Designing a nanobody against YtxJ

The target is the bacillithiol system protein YtxJ from Bacillaceae: MDAVVIQTREEFEQLSNQYQNFILFKHSLTCPISAEAKREFDLFCKETDTPVFILYVQKARDLSNEIAFLYSVKHESPQILIFKNNQVIWSDSHSNIKHDLITRQVEQTLK

The starting nanobody, numbered sequentially along its chain, is: QVQLQESGGGLVQAGGSLRLSCAASGNESGISNMGWYRQAPGKEREFVAAIQWDGGTYYADSVKGRFTISRDNAKNTVYLQMNSLKPEDTAVYYCASPNLLYWGQGTQVTVSS

In silico complex, binder last:
């Protein structure tokens, strides 16, 4: 499944109203660590039926910071967030973002 | 129940400064995370700034370097210092808790050219 790009608060509000369970990846376009995390996220996306979304921090900085406030999570980039019922139930960042860990967390939290 | 009360709004000339306050009361002691939003006439509400429990701060790009958020935990009060104000900062400013569970009534800021 290809991740859907979001940039605006309105786009995020729409997906959060439409989906009770979804995954958001925050990607930094200028960071080698984020490029590696993006490859891992893409591998996970190929095998999941969970809705997957991506924001680019350089293009959606205000939204990225607002999400950190709204869900009481520290902003990181790269960062992956699992949402369930309007809460962030798991997150990880940097070199910890691996497709097999994401798969395991989705199975433990969303299934 | 938590009540949020904004104050400090008003009319100011471009280049001027204002300090907004958000006092929290009710059964919430030790406000952990608070944010500021604003809404101009005919526009969508937008995020302005937030302060986290650990002192971390976030700012919208449009206000970074001009606005400073701070907190006085003893007074359960969050402040927004707004410097170098521009006409495009004209809006009603709201303070809010996480997940937007609680909002203040808003305080009007008008920046004239």
């Amino acid at each position: 499944m290809d991740a859907v790009v979001i940039q605006t608060r309105e786009e995020f509000e729409q997906l959060s109203n439409q989906y009770q369970n979804f995954i958001l990846f925050k990607h930094s376009l200028t960071c080698p660590i984020s490029a590696e995390a993006k490859r891992e996220f893409d591998l996970f996306c190929k095998e999941t039926d969970t809705p997957v979304f991506i924001l680019y921090v350089q293009k959606a900085r205000d939204l990225s910071n607002e999400i950190a406030f709204l869900y009481s999570v520290k902003h990181e980039s790269p960062q992956i967030l699992i949402f369930k019922n309007n809460q962030v139930i798991w997150s990880d960042s940097h070199s910890n973002i691996k497709h097999d860990l994401i798969t395991r967390q989705v199975e433990q939290t969303l299934k | 129940q938590v009540q949020l009360q904004e104050s400090g709004g008003g009319l100011v000339q471009a280049g001027g400064s204002l300090r907004l306050s958000c006092a929290a009361s009710g059964n919430e002691s030790g406000i952990s995370n608070m944010g500021w939003y604003r809404q101009a006439p005919g526009k969508e509400r937008e995020f302005v700034a937030a302060i986290q429990w650990d002192g971390g701060t976030y700012y919208a790009d449009s206000v970074k370097g001009r606005f400073t958020i701070s907190r006085d935990n003893a007074k359960n009060t969050v402040y927004l210092q707004m410097n170098s104000l521009k006409p495009e900062d004209t809006a009603v400013y709201y303070c809010a808790s996480p997940n937007l569970l609680y909002w203040g009534q808003g305080t009007q800021v008008t920046v004239s050219s």

All structures and binding effects here are predicted by computation, not measured.

1. The first design makes the change G56D in the binder's CDR2, where the glycine has no steady contact with the target. Is it worth synthesizing for tighter binding? Likely yes: predicted binding improves, and this design becomes the parent. D56 forms a salt bridge with target K74, so the gain probably comes from placing a negative charge beside that positive lysine.

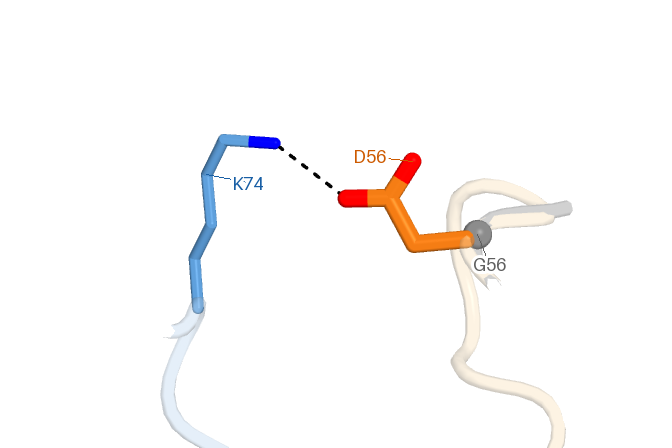
G56D beside target K74, with the old side chain gray, the new one orange and target residues blue. The close-ups each come from a single predicted structure, whose polar contacts are dashed; some don't hold up in repeat predictions, and the text doesn't count them.

2. Next come D54E in CDR2 and N99R and L100Q in CDR3. Binder D54 only grazes target K74, while N99 makes a backbone-to-backbone hydrogen bond with target L70 and L100 packs against that leucine. Is predicted binding stronger or weaker? Weaker, so the parent stays. None of the new residues holds a steady contact. Losing the hold on target L70 may explain the decline, though the three changes cannot be judged separately.

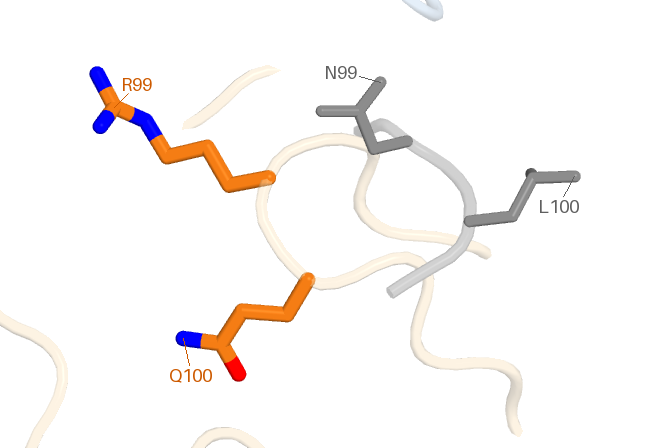
N99R and L100Q, with the parent laid onto the new pose.

3. This design combines N33T in CDR1 with N99Q and L100F. Binder N33 packs on target F69 and hydrogen-bonds to target S72, and N99 and L100 both hold target L70. Does the combination bring stronger binding? Yes, in the prediction, and it becomes the parent. T33 keeps the packing but loses the hydrogen bond, and F100 still covers target L70. Q99 keeps the backbone pairing, adds another hydrogen bond to the L70 backbone and one to target N86, and packs on target L70 and Y71. Glutamine's longer reach plausibly helps, although no design isolates it.

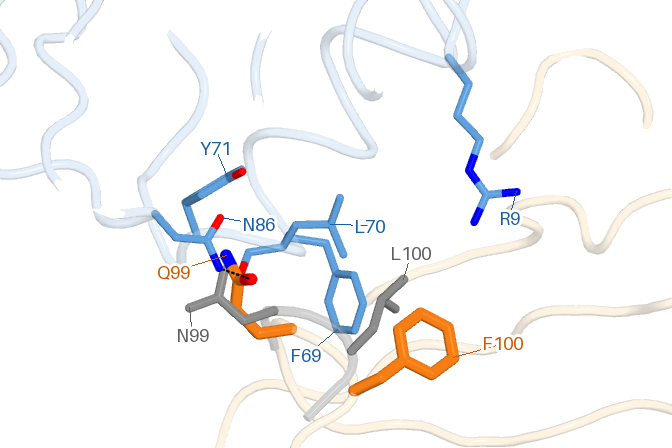
N99Q and L100F with target R9, F69, L70, Y71 and N86.

4. G35L replaces a CDR1 glycine that just brushes target F69. Does it make the association less stable? Yes, the predicted loss is large, and the change is dropped. The model cannot place the binder with confidence. Glycine has no side chain, so it may leave room for the target's aromatic ring that leucine takes away.

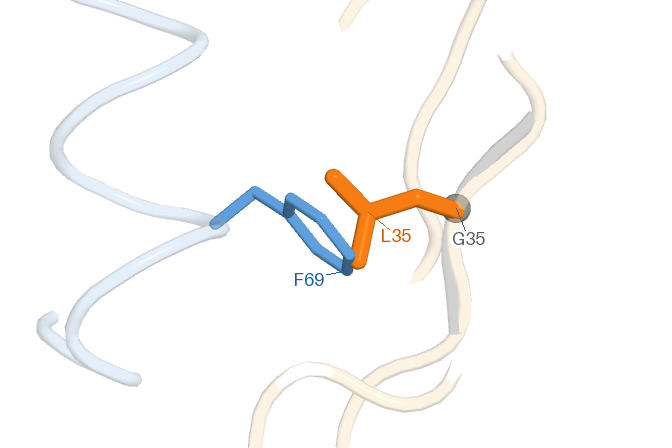
G35L near target F69, with the variant laid onto the parent's pose.

5. W53N, P98S and Q99Y arrive together. In CDR2, W53 lies against the target loop at S72, V73 and K74. In CDR3, P98 packs on target F69 and L70, and Q99 engages target L70, Y71 and N86. Does predicted binding drop? Yes, sharply, and the parent stands. No reliable pose emerges, perhaps because two separate parts of the interface are disturbed at once.

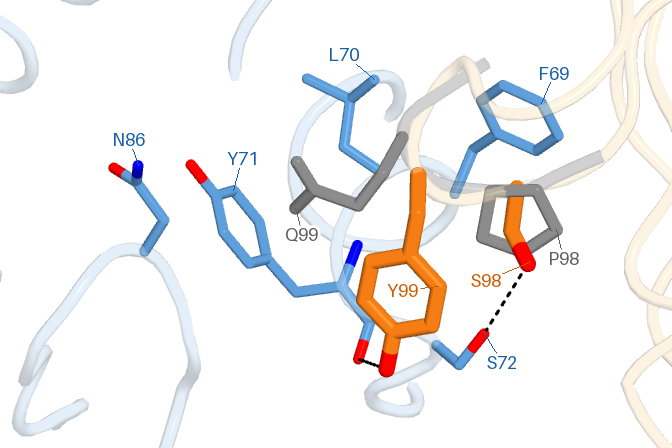
Q99Y and P98S with target F69, L70, Y71, S72 and N86.

6. Now take G35P, W53I and D56F, replacing the glycine near target F69, the tryptophan on the target loop and the aspartate paired with target K74. Would this design be worth making? No, it is predicted to bind far worse and is set aside. Its placement is uncertain. Phenylalanine cannot form a salt bridge and proline may strain the backbone, but either explanation is an inference.

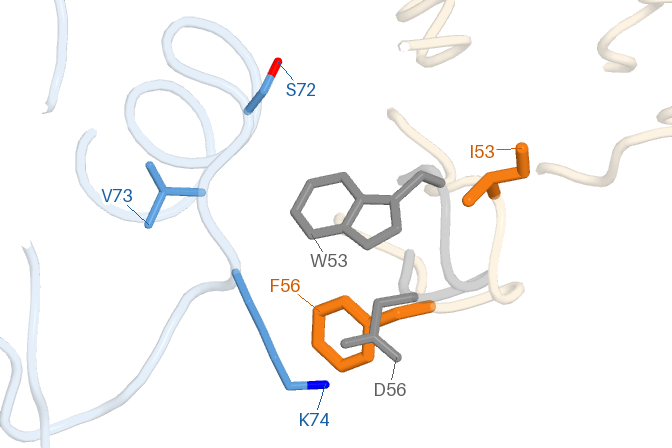
W53I and D56F near target S72, V73 and K74, with the variant laid onto the parent's pose.

7. This design carries D56W, Y58S and S97W. Binder D56 pairs with target K74, and S97 in CDR3 lightly touches target F69. Y58, in CDR2, packs on target N65, A68 and H75 and hydrogen-bonds to the H75 backbone. Should we expect stronger or weaker binding? Much weaker, so nothing carries forward. There is no trustworthy pose to inspect. Serine is probably too short to do the tyrosine's work, the charge at 56 is gone, and W97 may crowd the site.

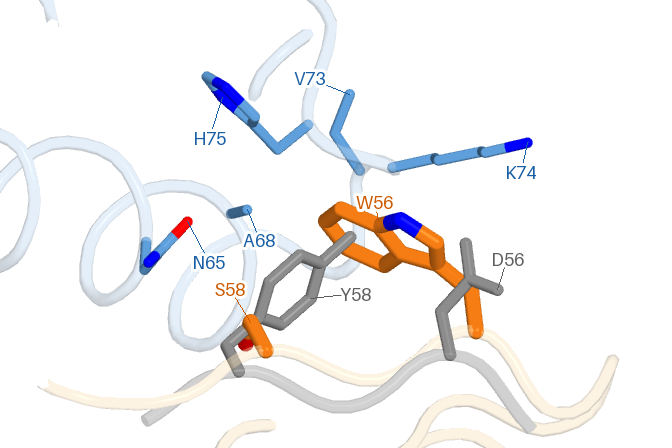
Y58S and D56W with target N65, A68, V73, K74 and H75.

8. W53I and D56Q change the residue covering target S72, V73 and K74 and the one bridging to K74. Does the pair bind more strongly than the parent? No, computed binding weakens, and the parent remains. I53 has no steady contact, Q56 barely reaches the lysine, and binder D54 loses the salt bridge it makes to it in the parent. New packing of framework F47 on target N65 apparently cannot offset the looser grip on the loop.

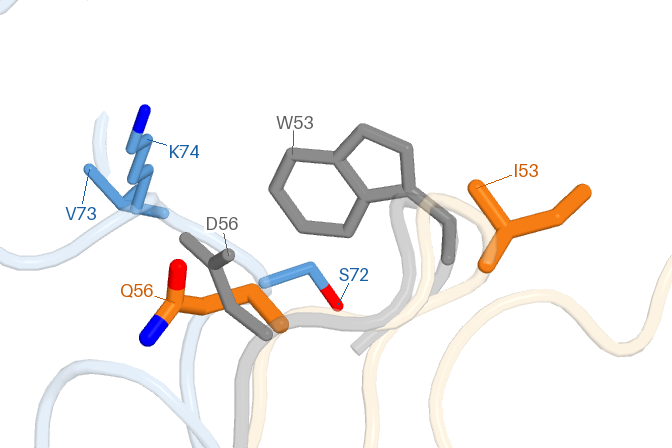
W53I and D56Q with target S72, V73 and K74.

9. Consider G35Q, A96L and Q99I. Binder G35 and A96, the latter in CDR3, sit at the edge of contact with target F69, while Q99 hydrogen-bonds to target L70 and N86. Is the modelled complex less stable? Yes, far less, and the design is discarded. No dependable pose is found. Two larger side chains may crowd target F69, and isoleucine offers no side-chain hydrogen bonds.

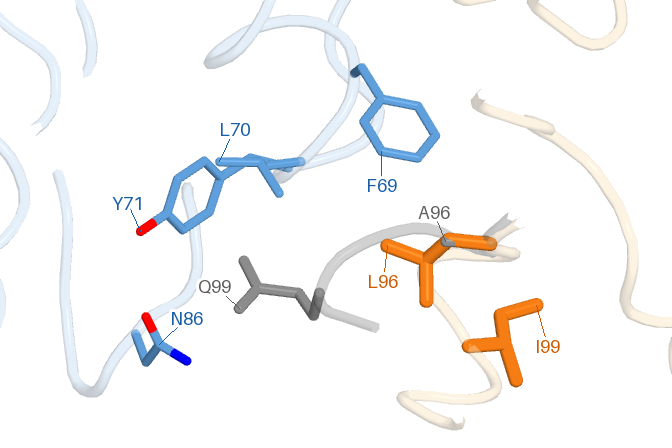
Q99I and A96L near target F69, L70, Y71 and N86, with the variant laid onto the parent's pose.

10. D56E lengthens the acid paired with target K74, and P98Y replaces the proline resting on target F69 and L70. Does binding fall? Yes, steeply in the prediction, so the parent is kept. The binder finds no convincing position. Because glutamate keeps the charge, suspicion falls on the loss of the compact, rigid proline, though the acid's length could also matter.

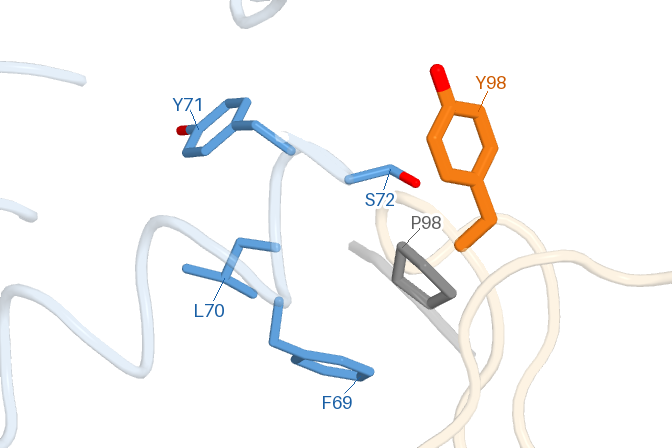
P98Y with target F69, L70, Y71 and S72.

11. Here the changes are M34I, D56T and Y58H. M34, in CDR1, grazes target F69, D56 bridges to target K74, and Y58 spans target N65, A68 and H75. Is this a candidate for synthesis? No, its expected binding is far poorer, and it goes no further. The model settles on no firm pose. Threonine lacks the charge, and histidine's smaller ring may not cover the tyrosine's patch.

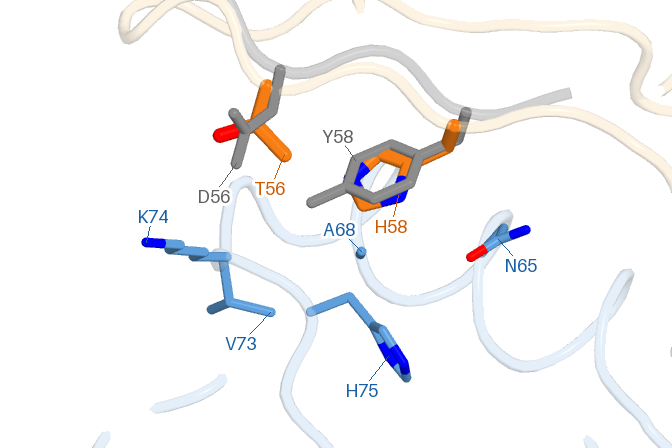
Y58H and D56T with target N65, A68, V73, K74 and H75.

12. M34W and W53F replace a methionine that scarcely meets target F69 and the tryptophan lying across target S72, V73 and K74. Which word fits the predicted binding, stronger or weaker? Weaker, leaving the parent in place. W34 still only skims target F69, and F53 merely brushes target S72, although binder F47 gains packing on target N65. An aromatic ring alone seems insufficient at 53, where tryptophan's breadth may count.

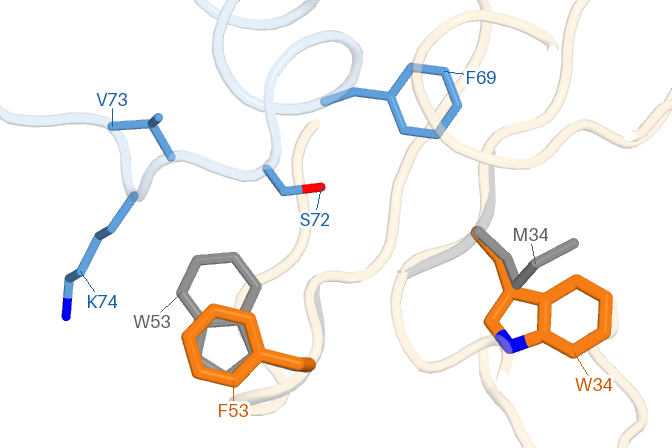
W53F and M34W with target F69, S72, V73 and K74.

13. T33A, W53N and P98S shrink three side chains: T33 packs on target F69, W53 on the target loop, and P98 on target F69 and L70. Does stronger binding result? No, predicted binding is much weaker, and the design is not kept. A33 and S98 retain their packing, binder S98 and S32 gain hydrogen bonds to target S72, and the backbone of binder Y59 gains one to target N65. However, N53 loses contact, binder Q52 loses its hydrogen bond to target V73, and both salt bridges to target K74 vanish. The tryptophan may help hold its CDR2 neighbors in place.

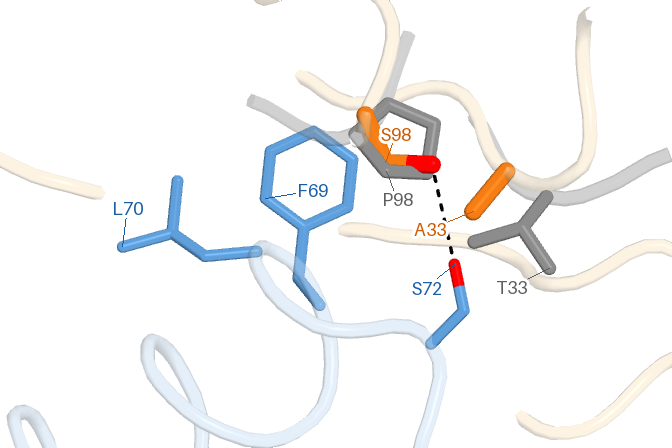
P98S and T33A with target F69, L70 and S72.

14. D56E, S97A and P98S alter the partner of target K74, a serine grazing target F69, and the proline on target F69 and L70. Is the association destabilized? Yes, greatly in the model, so the parent continues. With no credible pose, contacts cannot explain the loss. As in design 10, glutamate at 56 accompanies removal of the proline, leaving their effects entangled.

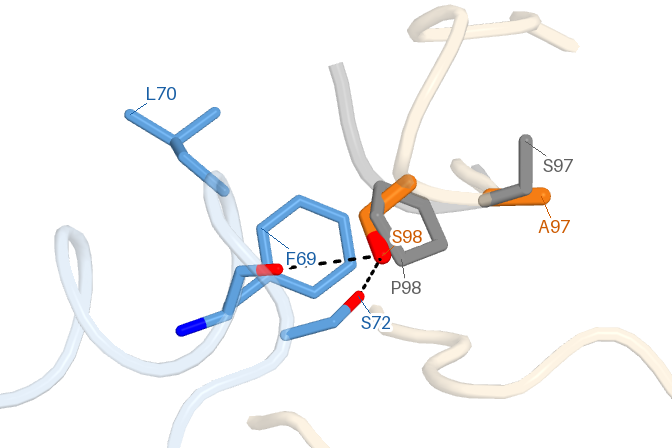
P98S and S97A with target F69, L70 and S72.

15. This design joins E28I, W53N and Q99M. E28, in CDR1, has no steady target contact, W53 covers the target loop, and Q99 engages target L70, Y71 and N86. Does computed binding decline? Yes, by a wide margin, and the parent holds. Neither I28 nor N53 makes steady contact, and binder D54 loses its bridge to target K74. M99 keeps the backbone pairing and packing but loses the side-chain hydrogen bonds, so both loops probably contribute to the fall.

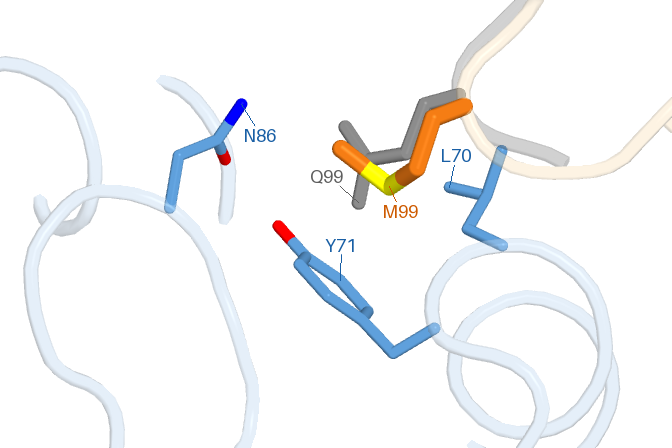
Q99M with target L70, Y71 and N86.

16. I31F changes a CDR1 residue with no steady target contact, and Q52M replaces a CDR2 glutamine that hydrogen-bonds to the backbone of target A68 and V73. Is the pair worth synthesizing? Likely yes: binding is predicted to improve, and both changes are kept. F31 stays clear of the target, while M52 packs on target A68, S72 and K74. Binder T33 gains a hydrogen bond to target S72, F47 packs on target N65 and D54 on target K74, though W53 leaves target V73. Methionine's flexible, nonpolar chain may fit better here, but an indirect effect of F31 remains possible.

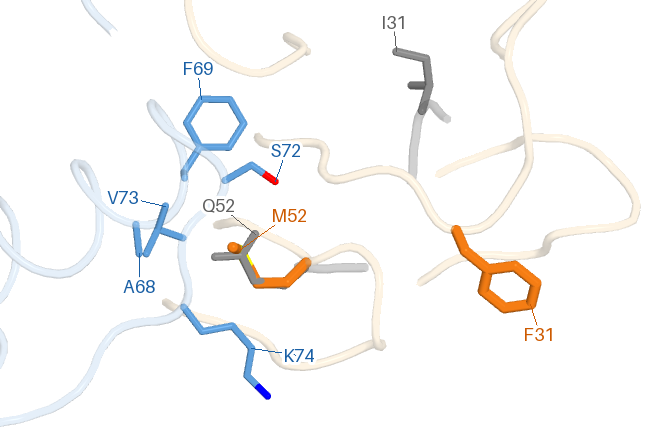
Q52M and I31F with target A68, F69, S72, V73 and K74.

Design 16 is the best overall, with a confidently modelled interface and far better predicted binding than the start. It carries I31F, N33T, Q52M, G56D, N99Q and L100F: QVQLQESGGGLVQAGGSLRLSCAASGNESGFSTMGWYRQAPGKEREFVAAIMWDGDTYYADSVKGRFTISRDNAKNTVYLQMNSLKPEDTAVYYCASPQFLYWGQGTQVTVSS

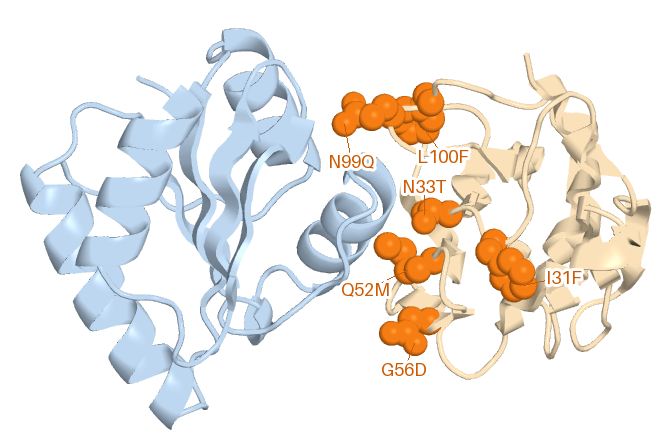
The final complex, with the target pale blue, the binder pale orange and side chains that differ from the start as orange spheres.

What does YtxJ want from a binder? The predictions favor enclosing the target's helical F69 with binder T33, Y37, F47, A50 and P98, with Y37 also hydrogen-bonding to target E66. Beside target L70, they favor glutamine at 99 for hydrogen bonds and a hydrophobic residue at 100. Along the target loop, they favor methionine at 52, broad tryptophan at 53, aspartates at 54 and 56 for target K74, and tyrosine at 58 to reach target N65, A68 and H75.

The predictions discourage added bulk near target F69, especially at binder position 35, and replacing W53, D56, Y58 or P98. Only G56D and G35L are tested alone, so the other preferences are less certain.